Residue by residue: a minibinder on ribosomal protein L11 methyltransferase

Target, ribosomal protein L11 methyltransferase: MQQYIECKFVIEPLQPWSEILMAELITIGFDSFTEEQDGILGYIPVSLFDEKKFDELVAFNSYEVKISYSFAEMPNINWNEEWEKNFDPIYVEDKVLIRAEFHEANPNLHEIIIQPKMSFGTGHHPTTHLMIQQMLEMDFKGKTVLDMGCGTSVLAIFAKQKGADRVVAIDIDEWSVENSKENAVRNQVELEIAQGTADNLGKDTFDIILANINRNILISDIPTYAQVLHKGGYLLLSGLCFFDVEDIMKVCQENNLELIGKQQREEWMSLLLMKKEE
Starting binder, 69 residues: MKRIIFYTGGRLLDATPALKRVDRLIDAGHKVTPEEAADFLKDEFPDVHFSPDFMNRIRYIFAEYLKSR

Backbone model:
């Protein structure tokens, strides 16, 4: 884990000098910036930080601007520990419990045990709740299922536990693929887990496609999902907010997908679609 | 609104669209975590590689943004 310096620059006059300074700071290794009312914050690896390099910048040598600065090392935050502190069990319909190993077991519920890592679909997010809630109403027995953007594979695991014959779980992030493999073993299910995108789907077709991924990826990938979905098959989406529904539905309608249901939890939405027989 | 910029792979990543989604949710009474805010950024730049170290900086900066709200 690389350590960073946070520099605070006070700039008078702010315009145009905040942008000039930012551009120059990039050339000496700063890689992140936050604008402030009276200047900017800049971030640079400790290994690249050298105050003497400021003397070479136009902004520090111009009589048209006054710049003062201070700096400190950024705290080294263990984001896995912060995530664990905020990971609460998810109870869906008094039937399913999504938990970590360190949470209290409840043998009266159907459990899905997820190792806490920073990945989308950990069970904390309202979209995971929405997806599991809808999946309780669906028939997975004997089905071939795809989980796109699988994250922890919580959805893929549940589909397999509900009797799916074949479950394919795909994520672009190698960390998610590794976590999925661990979680599949943890829940004693077999999944076909791969690193990839929608482009990697080949000629396989699916009875059910699950996609709990971000809006822009959904819009890009829905045409591909429609191509690999059996006629009369289902596409269950989440990862979108209520203000994204119109744009998502436009793409779905253009690809012969009919809206069967939608649910909302807080600002988050799930959409259940069926591929028309035509 | 605070503007936040990242520079990686020779490319500037402007966080404004992601932060507008964050602000819309907060204005509607919802809580947003640094992880969720970072996911909005990834959605805006699906072709960029987000290493674990880069994600840690993003989360830190977004955590500070969220405290200011």
């Amino acid at each position: 884990m690389q350590q960073y310096i946070e520099c605070k620059f006070v700039i008078e006059p702010l315009q145009p000098w905040s942008e000039i300074l930012m551009a120059e700071l990039i050339t000496i290794g700063f890689d992140s910036f936050t604008e402030e009312q009276d200047g900017i914050l800049g971030y640079i690896p400790v290994s690249l930080f050298d105050e003497k390099k400021f003397d070479e910048l136009v902004a520090f040598n111009s009589y048209e601007v006054k710049i003062s600065y201070s700096f400190a090392e950024m705290p080294n935050i263990n984001w896995n520990e912060e995530w664990e502190k905020n990971f609460d069990p998810i109870y869906v319909e008094d039937k399913v419990l999504i938990r970590a190993e360190f949470h209290e077991a409840n043998p009266n519920l159907h459990e899905i045990i997820i190792q806490p890592k920073m990945s989308f679909g950990t069970g904390h997010h309202p979209t995971t709740h929405l997806m599991i809630q809808q999946m309780l109403e669906m028939d997975f027995k004997g089905k071939t299922v795809l989980d796109m953007g699988c994250g922890t594979s919580v959805l893929a695991i549940f589909a397999k536990q509900k009797g799916a014959d074949r479950v394919v779980a795909i994520d672009i992030d190698e960390w998610s693929v590794e976590n999925s493999k661990e979680n599949a073993v943890r829940n004693q299910v077999e999944l076909e887990i791969a690193q990839g995108t929608a482009d990697n789907l080949g000629k396989d077709t699916f009875d059910i496609i699950l996609a709990n991924i971000n809006r822009n990826i959904l819009i890009s990938d829905i045409p591909t999902y429609a191509q690999v979905l059996h006629k009369g098959g289902y596409l269950l989406l989440s990862g979108l907010c209520f203000f994204d529904v119109e744009d998502i539905m436009k793409v779905c309608q253009e690809n012969n997908l009919e809206l069967i249901g939608k649910q909302q939890r807080e600002e988050w939405m799930s959409l259940l679609l069926m591929k028309k027989e035509e | 609104m605070k503007r936040i910029i990242f520079y990686t792979g020779g490319r500037l990543l402007d966080a404004t669209p992601a932060l507008k989604r964050v602000d819309r949710l907060i204005d509607a009474g919802h809580k947003v975590t640094p992880e969720e805010a970072a996911d909005f950024l990834k959605d805006e730049f699906p072709d960029v590689h987000f290493s674990p170290d880069f994600m840690n900086r993003i989360r830190y900066i977004f955590a500070e943004y969220l405290k200011s709200r």

The target is an enzyme that methylates ribosomal protein L11. Everything here, structures and outcomes alike, comes from computation, not from the bench.

Let's start with the site. One side of it is a target strand, D31 to E35, with Y4 and Y43 nearby. Next come M74, I77, W79 and W83, then the loop around M118 and F120. The far side holds N214 to I217, C241 to D244, and E266 to W268. It is a mixed surface: aromatic and greasy patches, with acidic residues among them.

The binder has one strand and three helices. Its strand runs along the target's, with backbone hydrogen bonds from I5 to F33 and from Y7 to D31; R3, just before the strand, bonds to E35 in the same way. Helix 1 faces F243 and D244, helix 2 faces N214, N216 and W268, and helix 3 lies over Y4, Y43, M74 and W79. This starting binder is our first baseline.

1. We begin in a loop, with P46S. Predicted binding after P46S is on par with that of the baseline. The binder's P46 has no steady partner on the target, and S46 comes only marginally near I217. With so little contact before or after, a flat result is perhaps unsurprising. The baseline stays as it is.

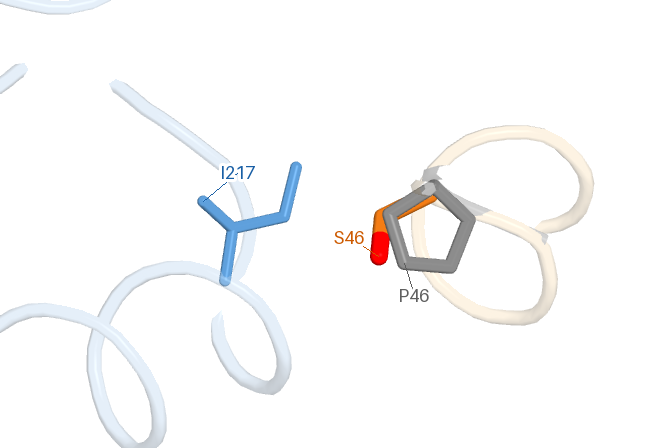
P46S, shown with target residue I217; the old side chain is gray, the new one orange and the target blue. The close-ups each come from a single predicted structure, whose polar contacts are dashed; the text follows the consensus of the predictions, so the two can differ.

2. Change: Y7Q together with H30Y. Predicted effect on the binder's hold on the target: looser. In the strand, Q7 keeps Y7's contacts with I26 and D31, and the backbone bond to D31 too. In the loop, H30 touches and hydrogen-bonds E267; Y30 reaches F242, E266 and E267 and bonds to Q264. Elsewhere, the binder's D39 loses its backbone bond to N214. Glutamine gives up an aromatic ring, which may cost something, but the pair can't be separated here. The baseline is unchanged.

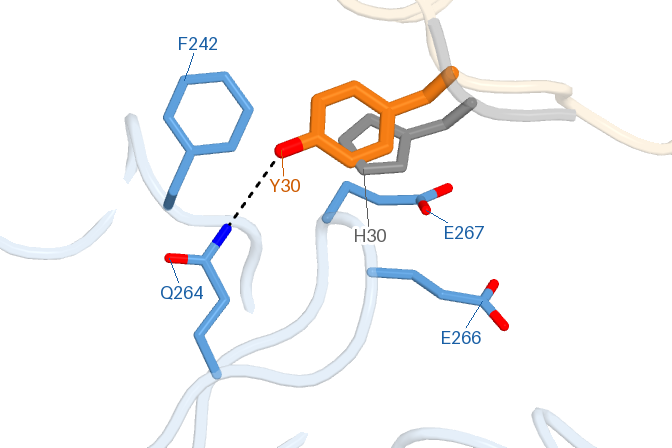
H30Y, with target residues F242, Q264, E266 and E267.

3. Next, E36D in helix 2 with Y60I in helix 3. Together, these mutations are predicted to compromise affinity for the target. D36 gains a hydrogen bond to H125, which E36 only approaches. Y60 lies against M74, P75 and I77; I60 leaves all three and touches W79 instead. The smaller side chain may cover less of that greasy patch, though either mutation could be responsible. Neither is kept.

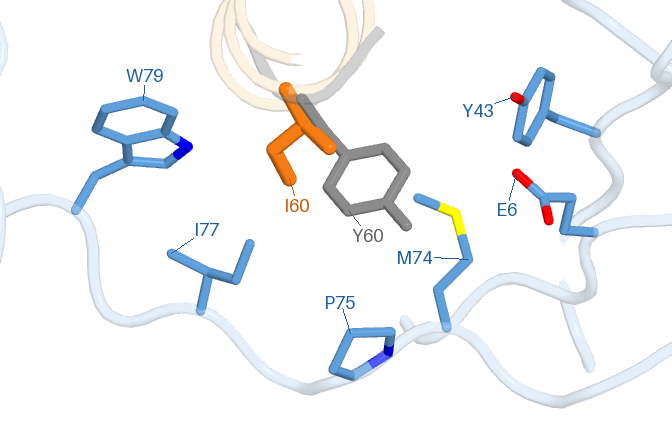
Y60I, with target residues E6, Y43, M74, P75, I77 and W79.

4. The same position again, now alone: Y60P. Where Y60P is made, the binder's predicted affinity slips, and by a large margin. The contacts with M74, P75 and I77 go, leaving P60 against W79. Helix 2 shifts its contacts as well: the binder's D43 no longer touches N216. Proline has no backbone N–H to give to a helix, so it probably disturbs helix 3 itself. The baseline stands.

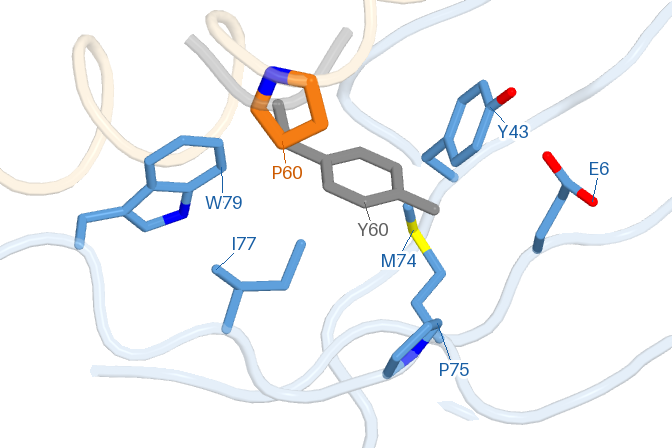
Y60P, with target residues E6, Y43, M74, P75, I77 and W79.

5. Now T8F in the strand and R59F in helix 3. The predicted grip of this variant on the target tightens. Neither T8 nor F8 has a steady contact with the target. R59 touches only W79, whereas F59 touches W79, M118 and F120. There is a price nearby: the binder's R57 loses its hydrogen bond to Y4 and its salt bridge with D31. A nonpolar ring plausibly suits this greasy patch better than a charged arginine does, although the two mutations weren't tested apart. Both are carried forward, and this is the new baseline.

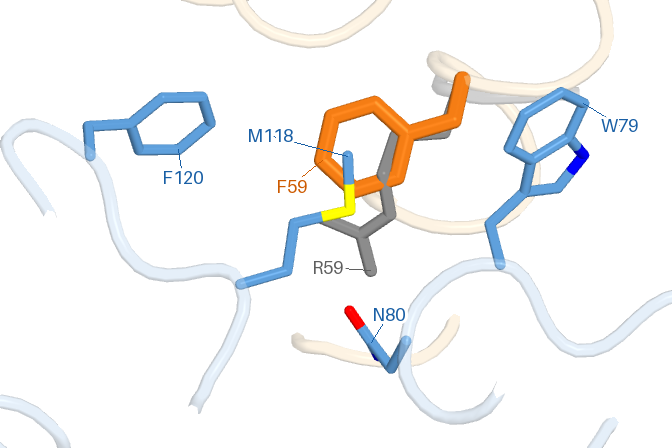
R59F, with target residues W79, N80, M118 and F120.

6. Y7M comes with R57F. Predicted binding after these two mutations is far worse than that of the baseline. M7 keeps the strand contacts with I26 and D31, backbone bond included. F57 touches Y4 and M74 as R57 does, and adds S32 and Y43. Two contacts vanish elsewhere: the binder's P34 with W79, and its F54 with D31. Those losses look too small for so large a drop, so the contacts don't really explain it. Both mutations are dropped.

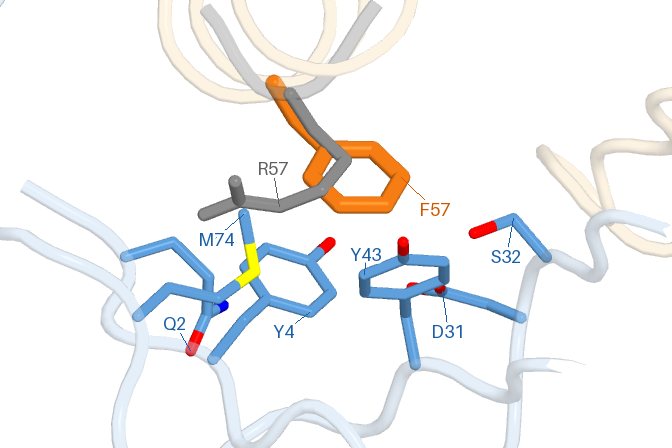
R57F, with target residues Q2, Y4, D31, S32, Y43 and M74.

7. Change: R57I, on its own. Predicted effect on the binder's hold on the target: neither tighter nor looser. I57 keeps Y4 and M74 and adds Y43. Around it, the binder's D53 picks up Q2 and its Y60 picks up Y43, while P34 loses W79. Isoleucine's nonpolar fit may simply offset the loss of arginine's charge. The baseline doesn't move.

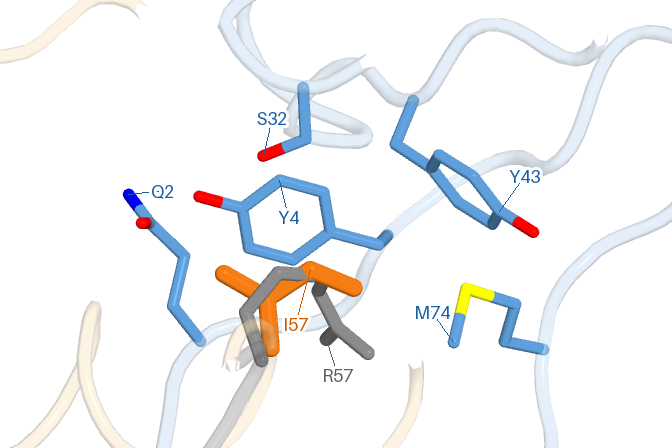
R57I, with target residues Q2, Y4, S32, Y43 and M74.

8. H30Y returns, this time alone and on the newer baseline. The mutation is predicted to boost affinity for the target. H30 touches only E267; Y30 touches F242, E266 and E267, and the binder's F40 now meets C241. The larger aromatic ring likely gains from lying against F242. With a single mutation, the credit is clear. H30Y joins the baseline.

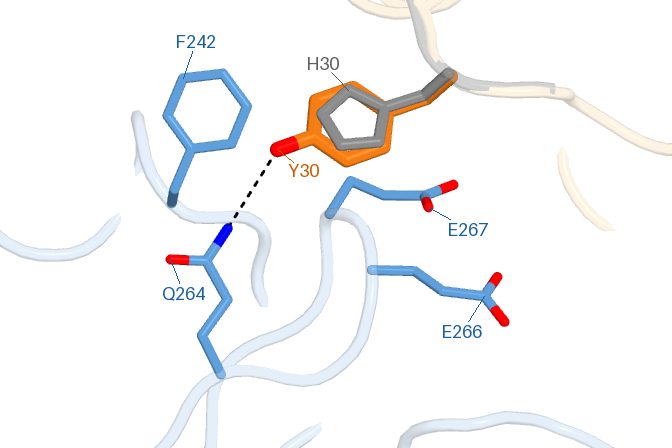
H30Y, with target residues F242, Q264, E266 and E267.

9. R3K, at the start of the strand, is paired with A28P in helix 1. Where both are made, predicted affinity slips. R3 forms salt bridges with the target's E19 and E35. K3 keeps its backbone bond to E35 but neither salt bridge. A28 only grazes F242, P28 has no steady contact, and Y30 lets go of F242. Losing two charge pairs is a reasonable suspect, but the proline can't be cleared. The baseline is kept.

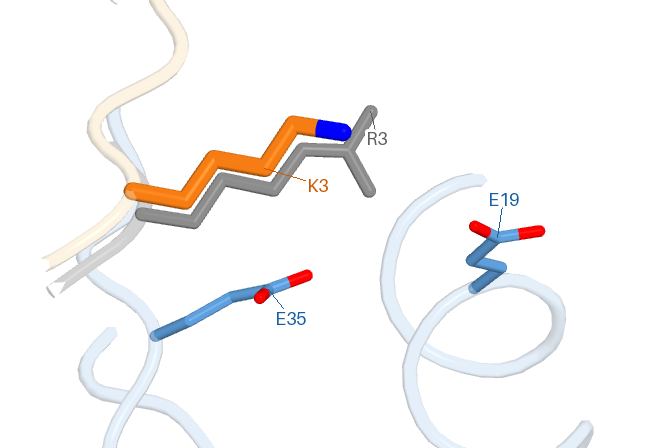
R3K, with target residues E19 and E35.

10. D39G, in helix 2. The predicted grip of this variant neither tightens nor loosens. D39 touches F120 and hydrogen-bonds N214; G39, with no side chain to speak of, is merely close to N214. Those contacts apparently contribute little in the model. The baseline keeps its D39.

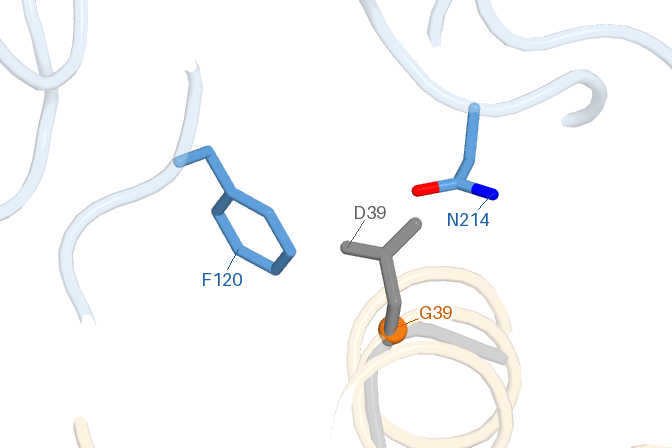
D39G, with target residues F120 and N214.

11. Two familiar mutations now appear together: P46S and R57I. Predicted binding with both is better than that of the baseline. S46 now rests against I217. I57 touches Y4, Y43 and M74, just as R57 does, while the binder's D43 adds a hydrogen bond to the backbone of R215 and D53 touches Q2. Swapping a charge for a nonpolar side chain beside those three residues may help, but the gain belongs to the pair. Both go into the baseline.

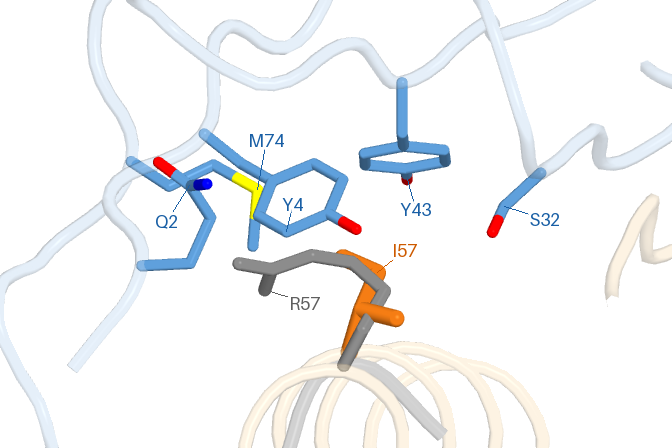
R57I, with target residues Q2, Y4, S32, Y43 and M74.

12. Change: R24G in helix 1 and E44D in helix 2. Predicted effect on the binder's hold on the target: looser. R24 lies against F243, and G24 touches nothing steadily. Residue 44 sits at the margin near N216 either way. The binder's F40 also loses W268. The missing side chain at 24 is the likelier cause, though not an isolated one. Neither mutation is kept.

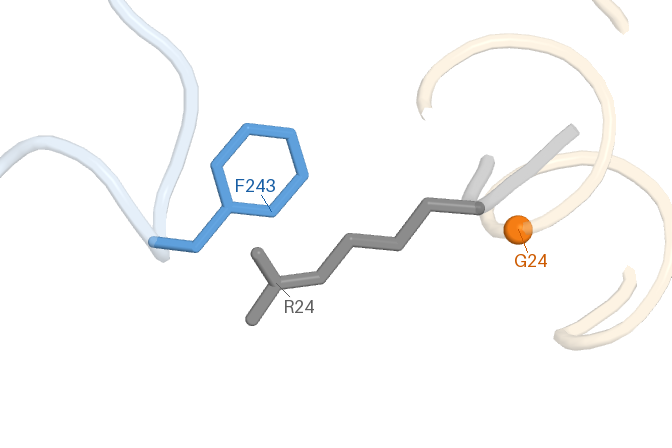
R24G, with target residue F243.

13. F54Y, in helix 3. The mutation is predicted to spare affinity for the target, with no real gain or loss. Y54 still touches D31, and adds hydrogen bonds to the backbone of D31 and to S32. Extra bonds needn't mean extra affinity: the cost of drawing a hydroxyl away from water may cancel them. The baseline retains F54.

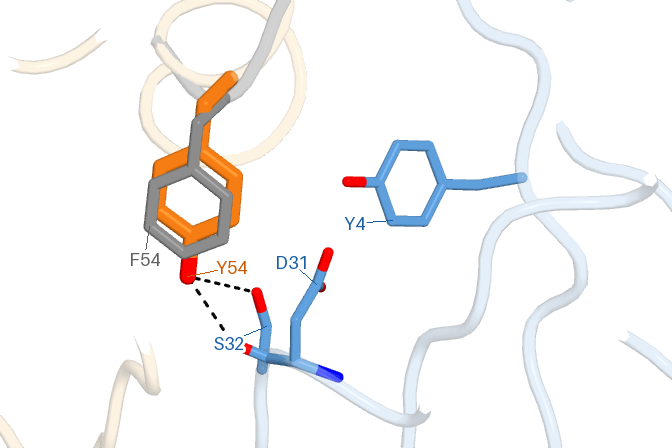
F54Y, with target residues Y4, D31 and S32.

14. Y7H in the strand, E35L in helix 2. Where both are made, the binder's predicted affinity is preserved. H7 keeps the contacts with I26 and D31 and the backbone bond. The binder's E35 touches W83 and M118; L35 holds only W83. D43 also loses its bond to the backbone of R215. Most of the local contacts survive, which fits a level result. The baseline is unchanged.

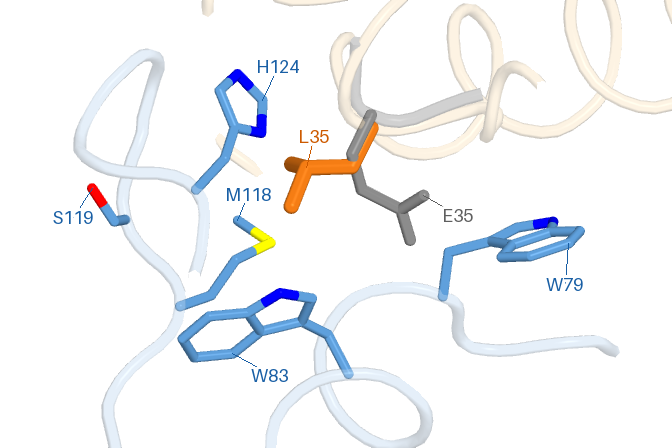
E35L, with target residues W79, W83, M118, S119 and H124.

15. R21L in helix 1, F54V in helix 3. The predicted grip of this variant loosens. R21 makes a salt bridge with D244, though it also sits near the like-charged R215. L21 touches F243 instead. F54 rests on D31, and V54 has no steady contact. Losing the charge pair with D244 may matter, but so may the change at 54. Both are set aside.

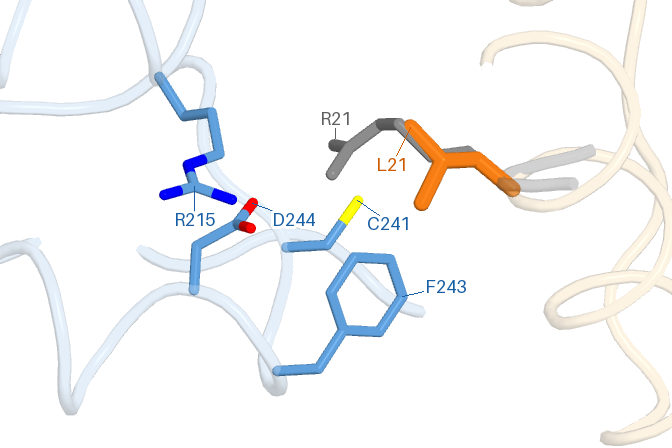
R21L, with target residues R215, C241, F243 and D244.

16. K42Y in helix 2, F59M in helix 3. Predicted binding after this pair is on par with that of the baseline. Y42 keeps K42's contact with F120 and adds G121. M59 holds the same W79 and M118 as F59. One nonpolar side chain seems able to stand in for another at 59. The baseline remains as it was.

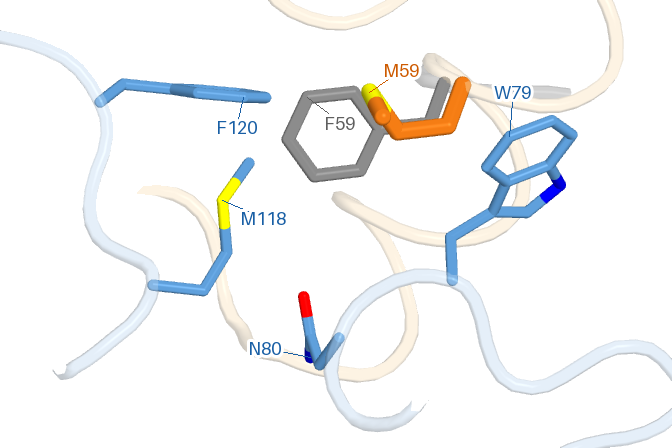
F59M, with target residues W79, N80, M118 and F120.

17. Change: E36D in helix 2 and M55L in helix 3. Predicted effect on the binder's hold on the target: looser. The binder's E36 touches H124 and W268 and hydrogen-bonds W268. D36 bonds to H124 but loses W268, perhaps because its side chain is shorter. M55 touches F120, and L55 doesn't. The blame can't be divided, and neither mutation is kept.

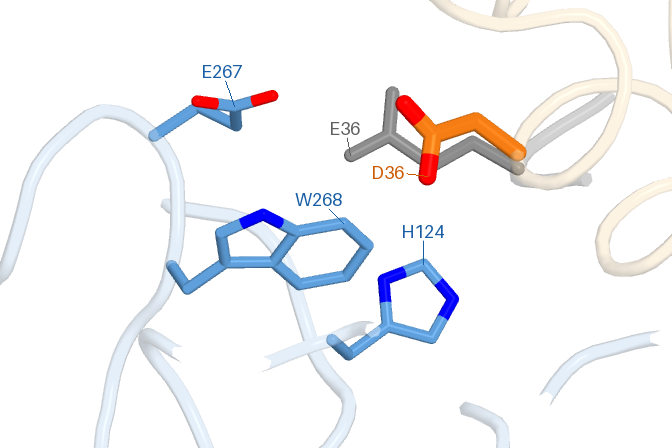
E36D, with target residues H124, E267 and W268.

The best design is therefore the baseline set at variant 11, carrying T8F, H30Y, P46S, R57I and R59F. It is predicted to bind far better than the starting binder, and its modelled interface is a confident one.

Final binder: MKRIIFYFGGRLLDATPALKRVDRLIDAGYKVTPEEAADFLKDEFSDVHFSPDFMNIIFYIFAEYLKSR

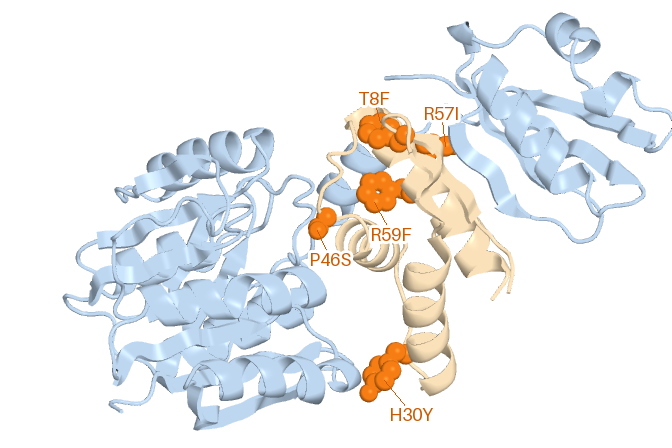
The whole final complex, target pale blue and binder pale orange, with the side chains that differ from the start as orange spheres.

So what does this target want from a binder, as far as the predictions go?

They favor a nonpolar face on helix 3. Position 59, over W79 and M118, takes phenylalanine or methionine. Position 57, near Y4, Y43 and M74, accepts isoleucine, but the phenylalanine variant fell far behind alongside Y7M, so greasy alone isn't a guarantee. Position 60 is best left as tyrosine: proline there is the clearest thing to avoid, and isoleucine appeared only in a losing pair.

At position 30 they favor tyrosine, beside F242, E266 and E267. That is the best-isolated gain, though the same mutation sat in a losing pair with Y7Q on the starting binder.

Around the acidic residues, they favor keeping arginine: R3 for E19 and E35, R21 for D244. R24 is worth keeping against F243, and E36 against W268. Each of these rests on paired mutations, so hold them a little loosely.

Finally, some positions look forgiving. D39G and F54Y each leave the prediction level, as P46S does on the starting binder. At position 7 the backbone bond to D31 survives every substitution, yet only histidine, paired with E35L, avoids a predicted loss. Keeping a contact, or adding one, isn't the same as gaining affinity.